Client: The binder covers one face of an HMA domain-containing protein from Cytophagales, made mostly of neighbouring strands, with the two ends of the chain alongside. That face mixes greasy side chains with charged ones of both signs. Here are the two partners, the binder being an antibody Fv.
Target: MSIILFVTNIQHSDLEMLGAVLGDIPGVVKWTIDLEDCDHVLRIVGNGVCSDMLQGKLNEAGFTCRRMLDS
Starting Fv, heavy chain then light chain: VH: QVQLQQSGAELVKPGASVKISCKASGYTFTDLFMNWVKQRPGKGLEWIGQIYPRIGYKNYNGKFKGKATLTADKSSSTAYMQFSSLTSEDSAVYFCARETESDGFYMDYWGQGTTLTVSS VL: DIQMTQTTSSLSASLGDRVSISCRASQDIQLQLNWYQQKPDGTVKLLIHYASTLQSGVPSRFSGSGFGTDYSLTITNLEQEDIATYFCQQEFIKPATFGAGTKLEIK

A model of the two together, with the target as the first chain:
Amino acid sequence: MSIILFVTNIQHSDLEMLGAVLGDIPGVVKWTIDLEDCDHVLRIVGNGVCSDMLQGKLNEAGFTCRRMLDS
Amino acid sequence: QVQLQQSGAELVKPGASVKISCKASGYTFTDLFMNWVKQRPGKGLEWIGQIYPRIGYKNYNGKFKGKATLTADKSSSTAYMQFSSLTSEDSAVYFCARETESDGFYMDYWGQGTTLTVSS
Amino acid sequence: DIQMTQTTSSLSASLGDRVSISCRASQDIQLQLNWYQQKPDGTVKLLIHYASTLQSGVPSRFSGSGFGTDYSLTITNLEQEDIATYFCQQEFIKPATFGAGTKLEIK
Repeated sequence: MSIILFVTNIQHSDLEMLGAVLGDIPGVVKWTIDLEDCDHVLRIVGNGVCSDMLQGKLNEAGFTCRRMLDS
Repeated sequence: QVQLQQSGAELVKPGASVKISCKASGYTFTDLFMNWVKQRPGKGLEWIGQIYPRIGYKNYNGKFKGKATLTADKSSSTAYMQFSSLTSEDSAVYFCARETESDGFYMDYWGQGTTLTVSS
Repeated sequence: DIQMTQTTSSLSASLGDRVSISCRASQDIQLQLNWYQQKPDGTVKLLIHYASTLQSGVPSRFSGSGFGTDYSLTITNLEQEDIATYFCQQEFIKPATFGAGTKLEIK
């Protein structure tokens, strides 16, 4: 299991579509989003899921996202 | 053998700051979120927030924004919670609790608790 | 925030009894309900996650059930070691929120 964090522009109005997109991705186990923060951080827990592939799928669905850097 | 060992009890005056530590062993500290929970006698449990030590990402219960600050030291596998501007309402037992490796967000291992007493 | 309600604050029972502890959410939490045990010395353990899944090492006399807004923890064949306070907690929407707890005593 790995945790992947994205900074996004996702809003409340996007949540239904976001759920549909992520629900169709094999290996995504669960996800949450923090809409109270200015970065609207999307947290994805996956098994065998590549962060570049996730970003691609989200971008194709019209979401702006970038991976939070390891420190 | 997962263990979370918290620092000892604190007795402080109002207006002071305090930093509570939680040393993790028995798993890879940077792989999982660490949560913090407040317990006042008779008031139940309140989730304070969590930190992901790998990158230092934090999120807080809105009630504790500006009151609590979460940090982590990857080299010592230790999470920290710092309070500022303490009042008597901050007197409580504070727990660190590890998020599960499994499917879910539940807290599967808890520290022993740290009692904080704020008294004039 | 999701409110978690445990209407029974304390419960007294005899060894060998069966008890149930109720927990109600202010909205549907889709089985994302956990149960924790806090012993008198203050130590906390996870008992059940996802409403009904027993944590490894927890005796089979503990069980969980429910759906939607209504959940319960059932303990059968009560033992002295079951003296504790039991908290429910939802993980469906942040912030995570807990019930006020149900204290179980053995008479």
What does each part of the Fv meet on that surface, and what kind of evidence is this?

Consultant: Residues are counted straight along each chain as shown, not by an antibody numbering scheme. The target's nonpolar ground includes Ile3, Leu5, Val29, Val41 and Met68. Among it sit positive Lys30 and Arg43 and negative Asp34, Glu36 and Asp70.

In the starting model the heavy chain does most of the work. H:Phe33 and H:Tyr52 both lie against the target's Ile3, while H:Ile55 and H:Tyr57 share its Leu5 and Met68. H:Phe105 covers Lys30, Thr32 and Arg43, and H:Glu99 forms a salt bridge with Arg43. On the light chain, L:Lys94 sits near Arg43, positive beside positive. Every structure and every outcome here is computed, none is measured, and whether any of these designs really binds is unknown.

Client: The first variant carries two substitutions in the third light-chain loop: leucine in place of L:Phe92 and phenylalanine in place of L:Ile93. How does it fare?

Consultant: It comes out ahead in the prediction and becomes the incumbent. Neither residue has a steady contact with the target, before or after. The visible change is next door: L:Lys94 leaves the neighbourhood of the target's Arg43 and forms a salt bridge with its Asp34. Trading a like charge for an opposite one may be part of the gain, but the two substitutions arrive together, so neither can be credited alone.

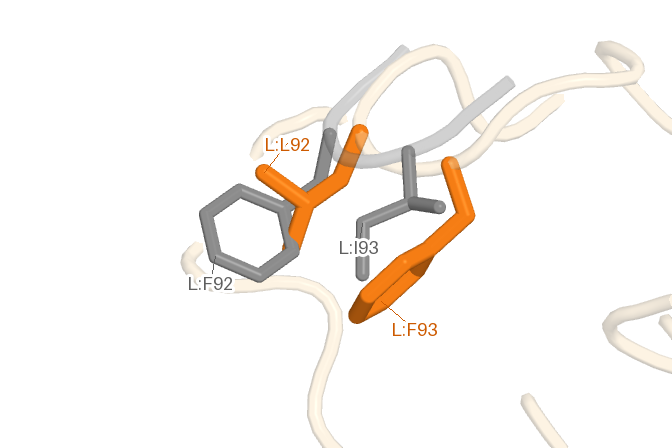
Close-up of leucine in place of L:Phe92 and phenylalanine in place of L:Ile93, with old side chains gray and new ones orange; the target's residues would be blue, but none is close enough to be drawn. Dashes in these pictures mark polar contacts in a single prediction; the text counts only contacts that most of the models share.

Client: Next, in the second heavy-chain loop, threonine in place of H:Arg54 and leucine in place of H:Tyr57. What happens?

Consultant: This pair is a poorer predicted binder, and the incumbent stays. H:Arg54 only grazes the target's Asp70, and H:Thr54 has no steady contact. H:Tyr57 lies across Leu5, Val41 and Met68, whereas H:Leu57 rests against Trp31 in a model where the whole Fv sits differently. Losing the broad tyrosine contact could matter, but the pair doesn't show which substitution is responsible.

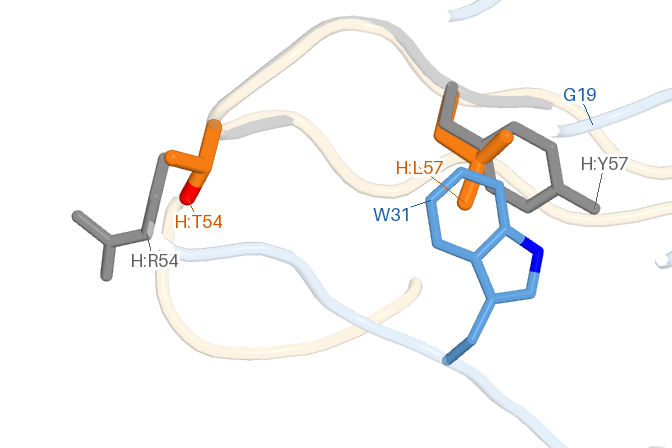
Close-up of leucine in place of H:Tyr57 and threonine in place of H:Arg54, with the old binder laid onto the new pose and the target's Gly19 and Trp31 drawn.

Client: Now the third heavy-chain loop: tyrosine in place of H:Gly104.

Consultant: The variant falls far behind in the prediction, so the incumbent is unchanged. H:Gly104 has only a light contact with the target's Lys30. With tyrosine there, the model doesn't settle on a reliable placement, so no new contact can be read. A likely reason is size: glycine has no side chain, and a large ring may not fit in its place.

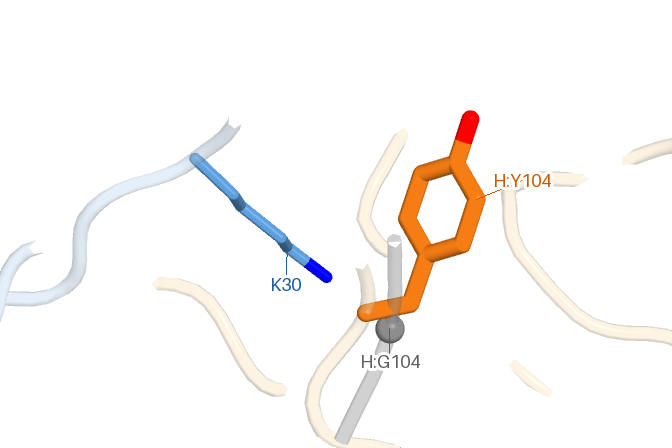
Close-up of tyrosine in place of H:Gly104, with the target's Lys30 drawn.

Client: The next variant joins lysine in place of H:Arg54 with tryptophan in place of H:Glu101.

Consultant: It is expected to hurt binding badly, and the incumbent stands. Both original residues have slight contacts, H:Arg54 with the target's Asp70 and H:Glu101 with its Met1. The variant's placement is too uncertain to give replacements for them. Lysine keeps the positive charge, while tryptophan swaps a negative charge for a bulky ring, but the contacts don't explain so large a drop, or assign it to either change.

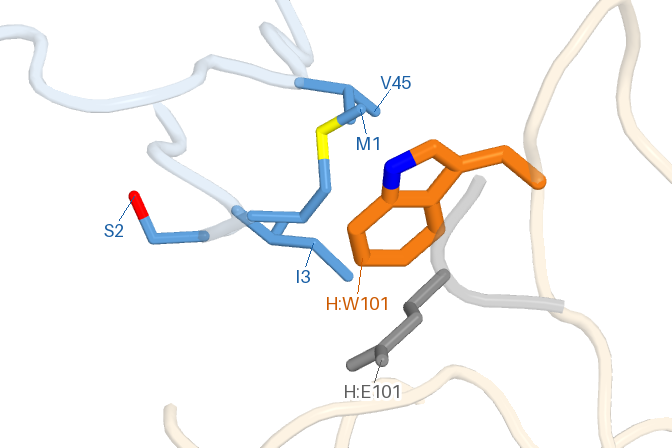
Close-up of tryptophan in place of H:Glu101, with the variant laid onto the earlier design's pose and the target's Met1, Ser2, Ile3 and Val45 drawn.

Client: On the light chain, consider tryptophan in place of L:Gln32, in the first loop.

Consultant: This one comes out behind in the prediction, and the incumbent is kept. L:Gln32 makes a hydrogen bond to the target's Lys30; L:Trp32 has no steady contact at all. Elsewhere, H:Ile55 loses its contact with Leu69. The simplest inference is that a polar side chain suits the spot beside Lys30 better than a large, mostly nonpolar one.

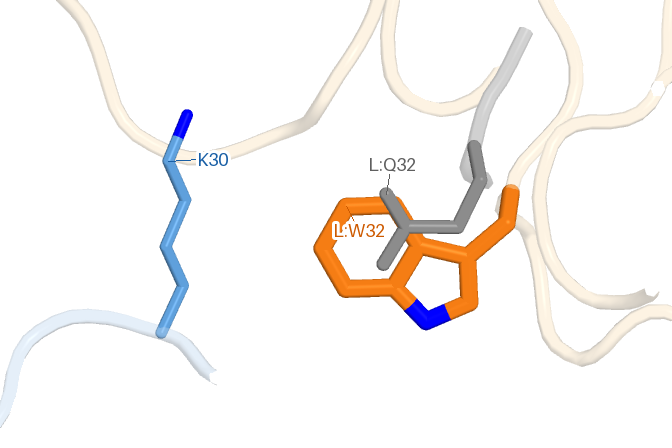
Close-up of tryptophan in place of L:Gln32, with the target's Lys30 drawn.

Client: What about lysine in place of H:Phe105?

Consultant: A much poorer predicted binder, which leaves the incumbent in place. H:Phe105 lies over the target's Lys30, Thr32 and Arg43, and no dependable position emerges for H:Lys105. The substitution removes an aromatic ring and brings a positive charge towards two positive residues, so repulsion probably contributes.

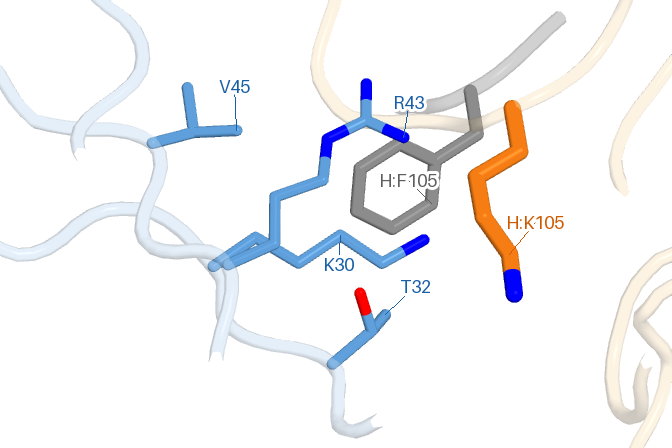
Close-up of lysine in place of H:Phe105, with the target's Lys30, Thr32, Arg43 and Val45 drawn.

Client: The following variant has two tryptophans, one in place of H:Tyr52 and one in place of H:Asp103.

Consultant: In the prediction it trails the incumbent by a wide margin and is dropped. H:Tyr52 rests on the target's Ile3 and Leu5, and H:Asp103 lightly meets Val29 and Lys30. Neither tryptophan has a trustworthy modelled position. Both are larger than what they replace, so crowding is possible, but the test can't tell one site from the other.

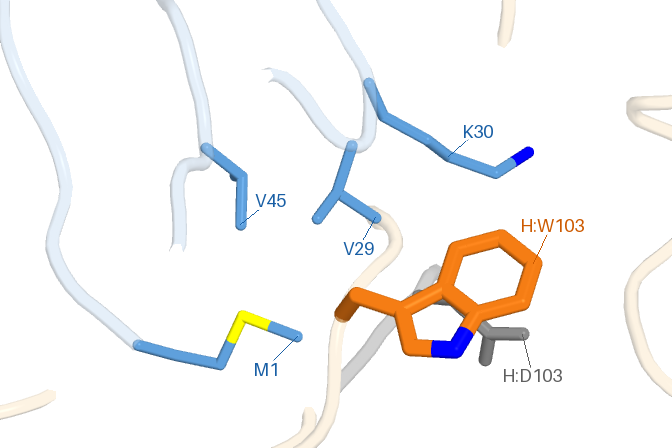
Close-up of tryptophan in place of H:Asp103, with the target's Met1, Val29, Lys30 and Val45 drawn.

Client: H:Tyr57 comes up again, this time on its own, with tryptophan in its place.

Consultant: The substitution is expected to hurt a great deal, and the incumbent holds. H:Tyr57 covers the target's Leu5, Val41 and Met68, and the model finds no firm placement once tryptophan takes over. Tryptophan is also aromatic, so the ring alone isn't enough; its extra bulk may be more than this site accepts.

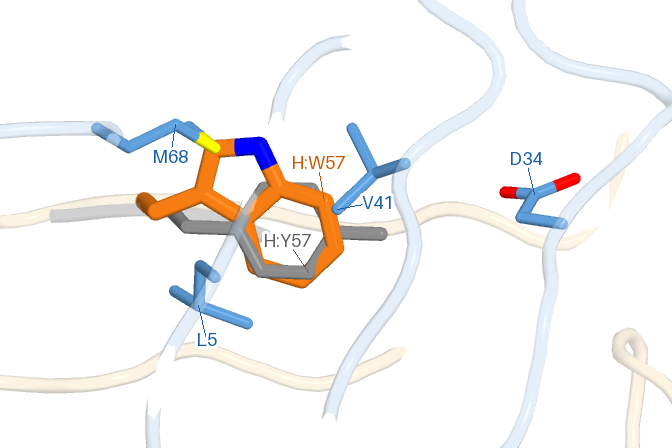
Close-up of tryptophan in place of H:Tyr57, with the target's Leu5, Asp34, Val41 and Met68 drawn.

Client: Two positions earlier in the same loop, methionine in place of H:Ile55.

Consultant: Here the variant is a better predicted binder and takes over as the incumbent. H:Ile55 touches the target's Met68, Leu69 and Asp70. H:Met55 keeps Met68, reaches Leu5, and makes a hydrogen bond to Ser71 through its own backbone. A longer, flexible nonpolar side chain plausibly suits the greasy ground between Leu5 and Met68.

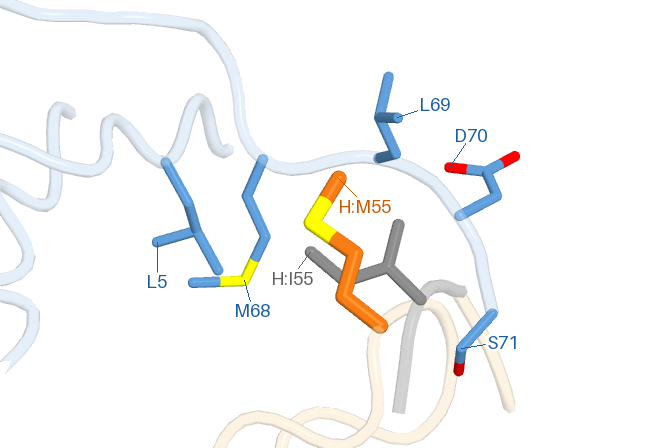
Close-up of methionine in place of H:Ile55, with the target's Leu5, Met68, Leu69, Asp70 and Ser71 drawn.

Client: With H:Met55 now in the incumbent, take asparagine in place of H:Asp31, in the first heavy-chain loop.

Consultant: That change puts the variant behind in the prediction, so the incumbent remains. Aspartate and asparagine are close in size, and each has only a faint contact with the target's Ile3. The substitution removes a negative charge, but the contacts don't explain the result.

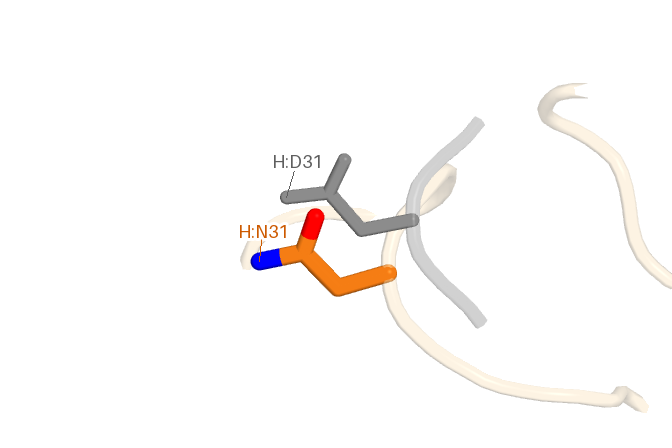
Close-up of asparagine in place of H:Asp31; no target residue is close enough to be drawn.

Client: A variant spanning both chains has serine in place of H:Phe105 and arginine in place of L:Lys94.

Consultant: It lands far behind the incumbent in the prediction and isn't carried forward. H:Phe105 again covers the target's Lys30, Thr32 and Arg43, and L:Lys94 holds its salt bridge with Asp34. Neither new residue can be placed with confidence. Serine is too small to replace the phenylalanine's broad contact, while arginine keeps the positive charge. Loss of the ring is therefore a reasonable suspect, though the pair doesn't prove it.

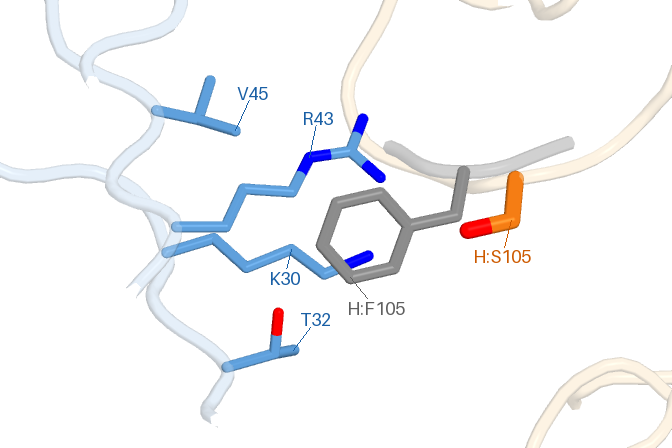
Close-up of serine in place of H:Phe105, with the target's Lys30, Thr32, Arg43 and Val45 drawn.

Client: Next come threonine in place of H:Arg54 and tyrosine in place of H:Asp103.

Consultant: Predicted binding is much poorer, and the incumbent stays put. In the incumbent, H:Arg54 lies against the target's Asp70 and its backbone hydrogen-bonds to Ser71. H:Asp103 touches Met1 and Val29. The variant has no reliable placement to compare. Both substitutions remove a charge, but their effects can't be separated.

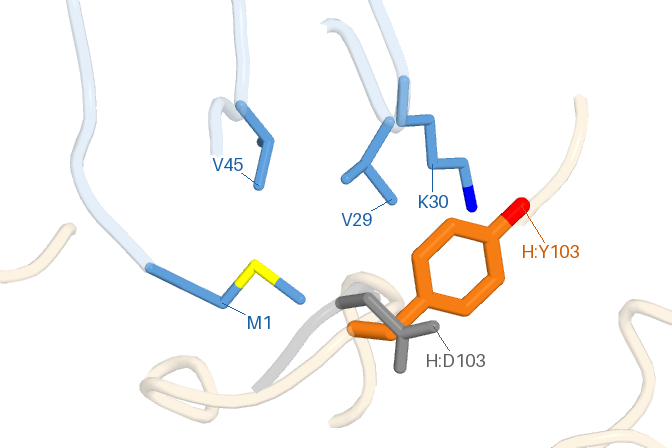
Close-up of tyrosine in place of H:Asp103, with the variant laid onto the earlier design's pose and the target's Met1, Val29, Lys30 and Val45 drawn.

Client: The same threonine in place of H:Arg54 now appears with tyrosine in place of L:Glu91.

Consultant: Again the variant is expected to do far worse than the incumbent, which is retained. L:Glu91 forms a salt bridge with the target's Lys30, and an uncharged tyrosine can't make one. H:Arg54 loses its positive charge beside Asp70. Either loss could weaken the modelled interface; with no firm pose and two changes at once, the share of each stays open.

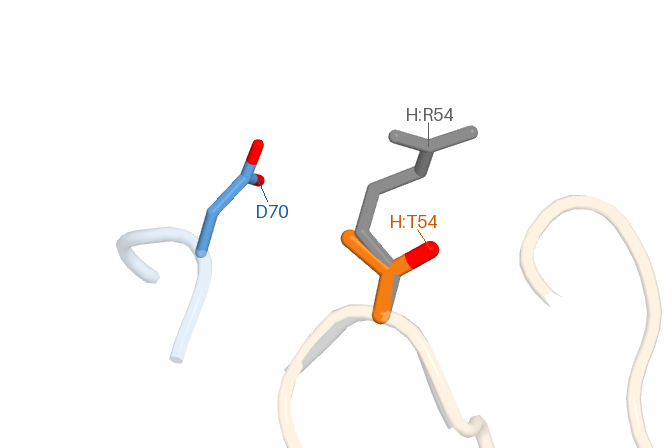
Close-up of threonine in place of H:Arg54, with the variant laid onto the earlier design's pose and the target's Asp70 drawn.

Client: What does methionine in place of H:Asp103 do as a single substitution?

Consultant: It is a poorer predicted binder, and the incumbent doesn't change. H:Asp103 touches the target's Met1 and Val29; H:Met103 keeps only Val29. A nonpolar side chain might look natural beside two nonpolar residues, yet it doesn't help here. One possible reason is the lost negative charge, since positive Lys30 is close by.

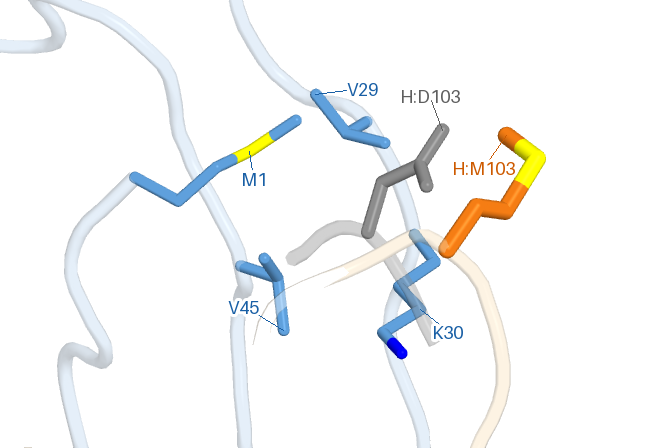
Close-up of methionine in place of H:Asp103, with the target's Met1, Val29, Lys30 and Val45 drawn.

Client: Returning to H:Tyr57, the next variant has asparagine in its place.

Consultant: The prediction puts it a long way behind, and the incumbent is kept. H:Tyr57 now has a hydrogen bond to the target's Asp34 as well as its contacts with Leu5, Val41 and Met68. H:Asn57 instead meets Trp31, with the Fv in a different pose. Asparagine is polar but small and has no ring, so it probably can't fill the tyrosine's place.

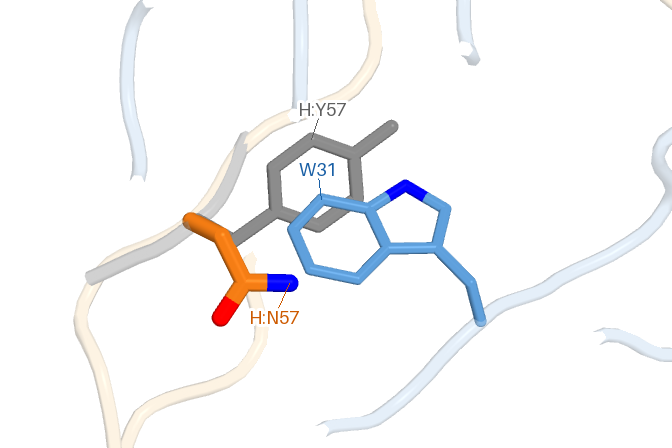
Close-up of asparagine in place of H:Tyr57, with the old binder laid onto the new pose and the target's Trp31 drawn.

Client: And methionine in place of H:Phe33?

Consultant: This variant comes out behind in the prediction, leaving the incumbent as it is. H:Phe33 spans the target's Ile3 and Arg43, but H:Met33 keeps only Arg43. Other contacts shift too. H:Glu99 gains a salt bridge with Lys30, while L:Glu91 loses its own and L:Gln32 loses its hydrogen bond there. H:Met55 gains Leu69, and H:Tyr57 loses Met68. Losing the flat ring's contact with Ile3 may explain part of the cost.

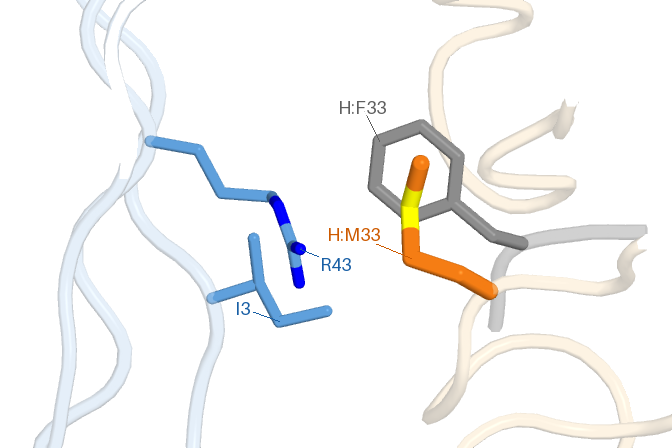
Close-up of methionine in place of H:Phe33, with the target's Ile3 and Arg43 drawn.

Client: One more at H:Asp103: asparagine in its place.

Consultant: It too is expected to hurt, so the incumbent stands. H:Asn103 retains the target's Val29 and loses Met1, just as methionine does. Asparagine nearly matches aspartate in size but is neutral, which fits the idea that the negative charge is useful here.

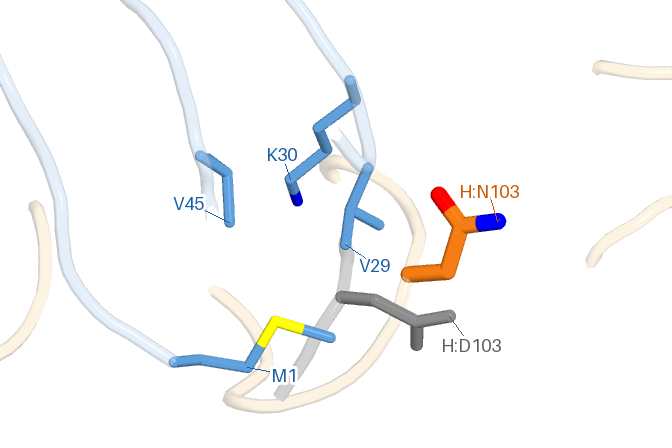
Close-up of asparagine in place of H:Asp103, with the target's Met1, Val29, Lys30 and Val45 drawn.

Client: On the light chain, tyrosine in place of L:Lys94.

Consultant: The substitution is expected to help, and the variant becomes the incumbent. L:Lys94 gives up its salt bridge with the target's Asp34. In return, L:Tyr94 lies against Thr32 and hydrogen-bonds to Arg43. A neutral aromatic residue that can also hydrogen-bond is probably easier to place near Arg43 than another positive charge.

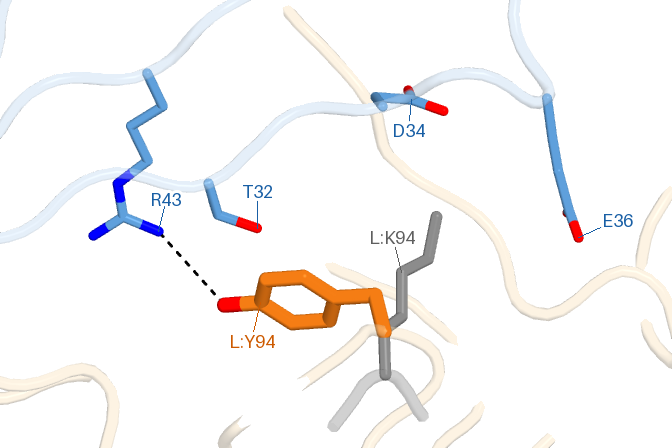
Close-up of tyrosine in place of L:Lys94, with the target's Thr32, Asp34, Glu36 and Arg43 drawn.

Client: Which design is the overall best, and how does it compare with the start?

Consultant: It is this incumbent, carrying L:Leu92, L:Phe93, H:Met55 and L:Tyr94. It comes out far ahead of the starting Fv in the prediction, though confidence in its modelled interface is only moderate.
Final Fv, heavy chain then light chain: VH: QVQLQQSGAELVKPGASVKISCKASGYTFTDLFMNWVKQRPGKGLEWIGQIYPRMGYKNYNGKFKGKATLTADKSSSTAYMQFSSLTSEDSAVYFCARETESDGFYMDYWGQGTTLTVSS VL: DIQMTQTTSSLSASLGDRVSISCRASQDIQLQLNWYQQKPDGTVKLLIHYASTLQSGVPSRFSGSGFGTDYSLTITNLEQEDIATYFCQQELFYPATFGAGTKLEIK

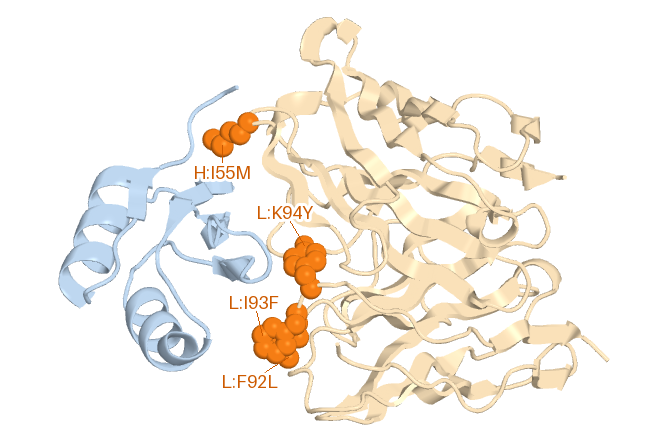
The whole final complex, with the target pale blue, the binder pale orange, and the side chains that differ from the start shown as orange spheres.

Client: What, then, does this target want from a binder?

Consultant: The predictions favor a heavy chain that supplies fitted nonpolar and aromatic contacts, with a light chain that adds polar ones.

At H:57 they favor tyrosine. Tryptophan and asparagine each fall far behind alone, and leucine trails in a pair, so neither more bulk nor less seems to serve beside Leu5, Val41 and Met68. H:33 favors phenylalanine over methionine against Ile3 and Arg43. H:105 also favors phenylalanine: lysine is much poorer alone, and serine fails in a pair. At H:55, a flexible nonpolar methionine is preferred to isoleucine near Leu5 and Met68.

Charge needs matching to place. H:103 favors aspartate, since neutral asparagine and methionine both trail as single changes. H:Glu99 and L:Glu91 pair with Arg43 and Lys30 in the final model; the first is never varied, and the second only alongside another change, so keeping them is a cautious choice. L:32 favors glutamine over tryptophan near Lys30, and L:94 favors tyrosine over lysine near Arg43.

The things to avoid are added positive charge at H:105, a large side chain at H:Gly104, and loss of the aspartate at H:31, although the contacts leave that last effect unexplained. Doubt remains over H:52, H:54 and H:101, whose substitutions come only in losing pairs, and over L:92 and L:93, which change together in a pair that comes out ahead.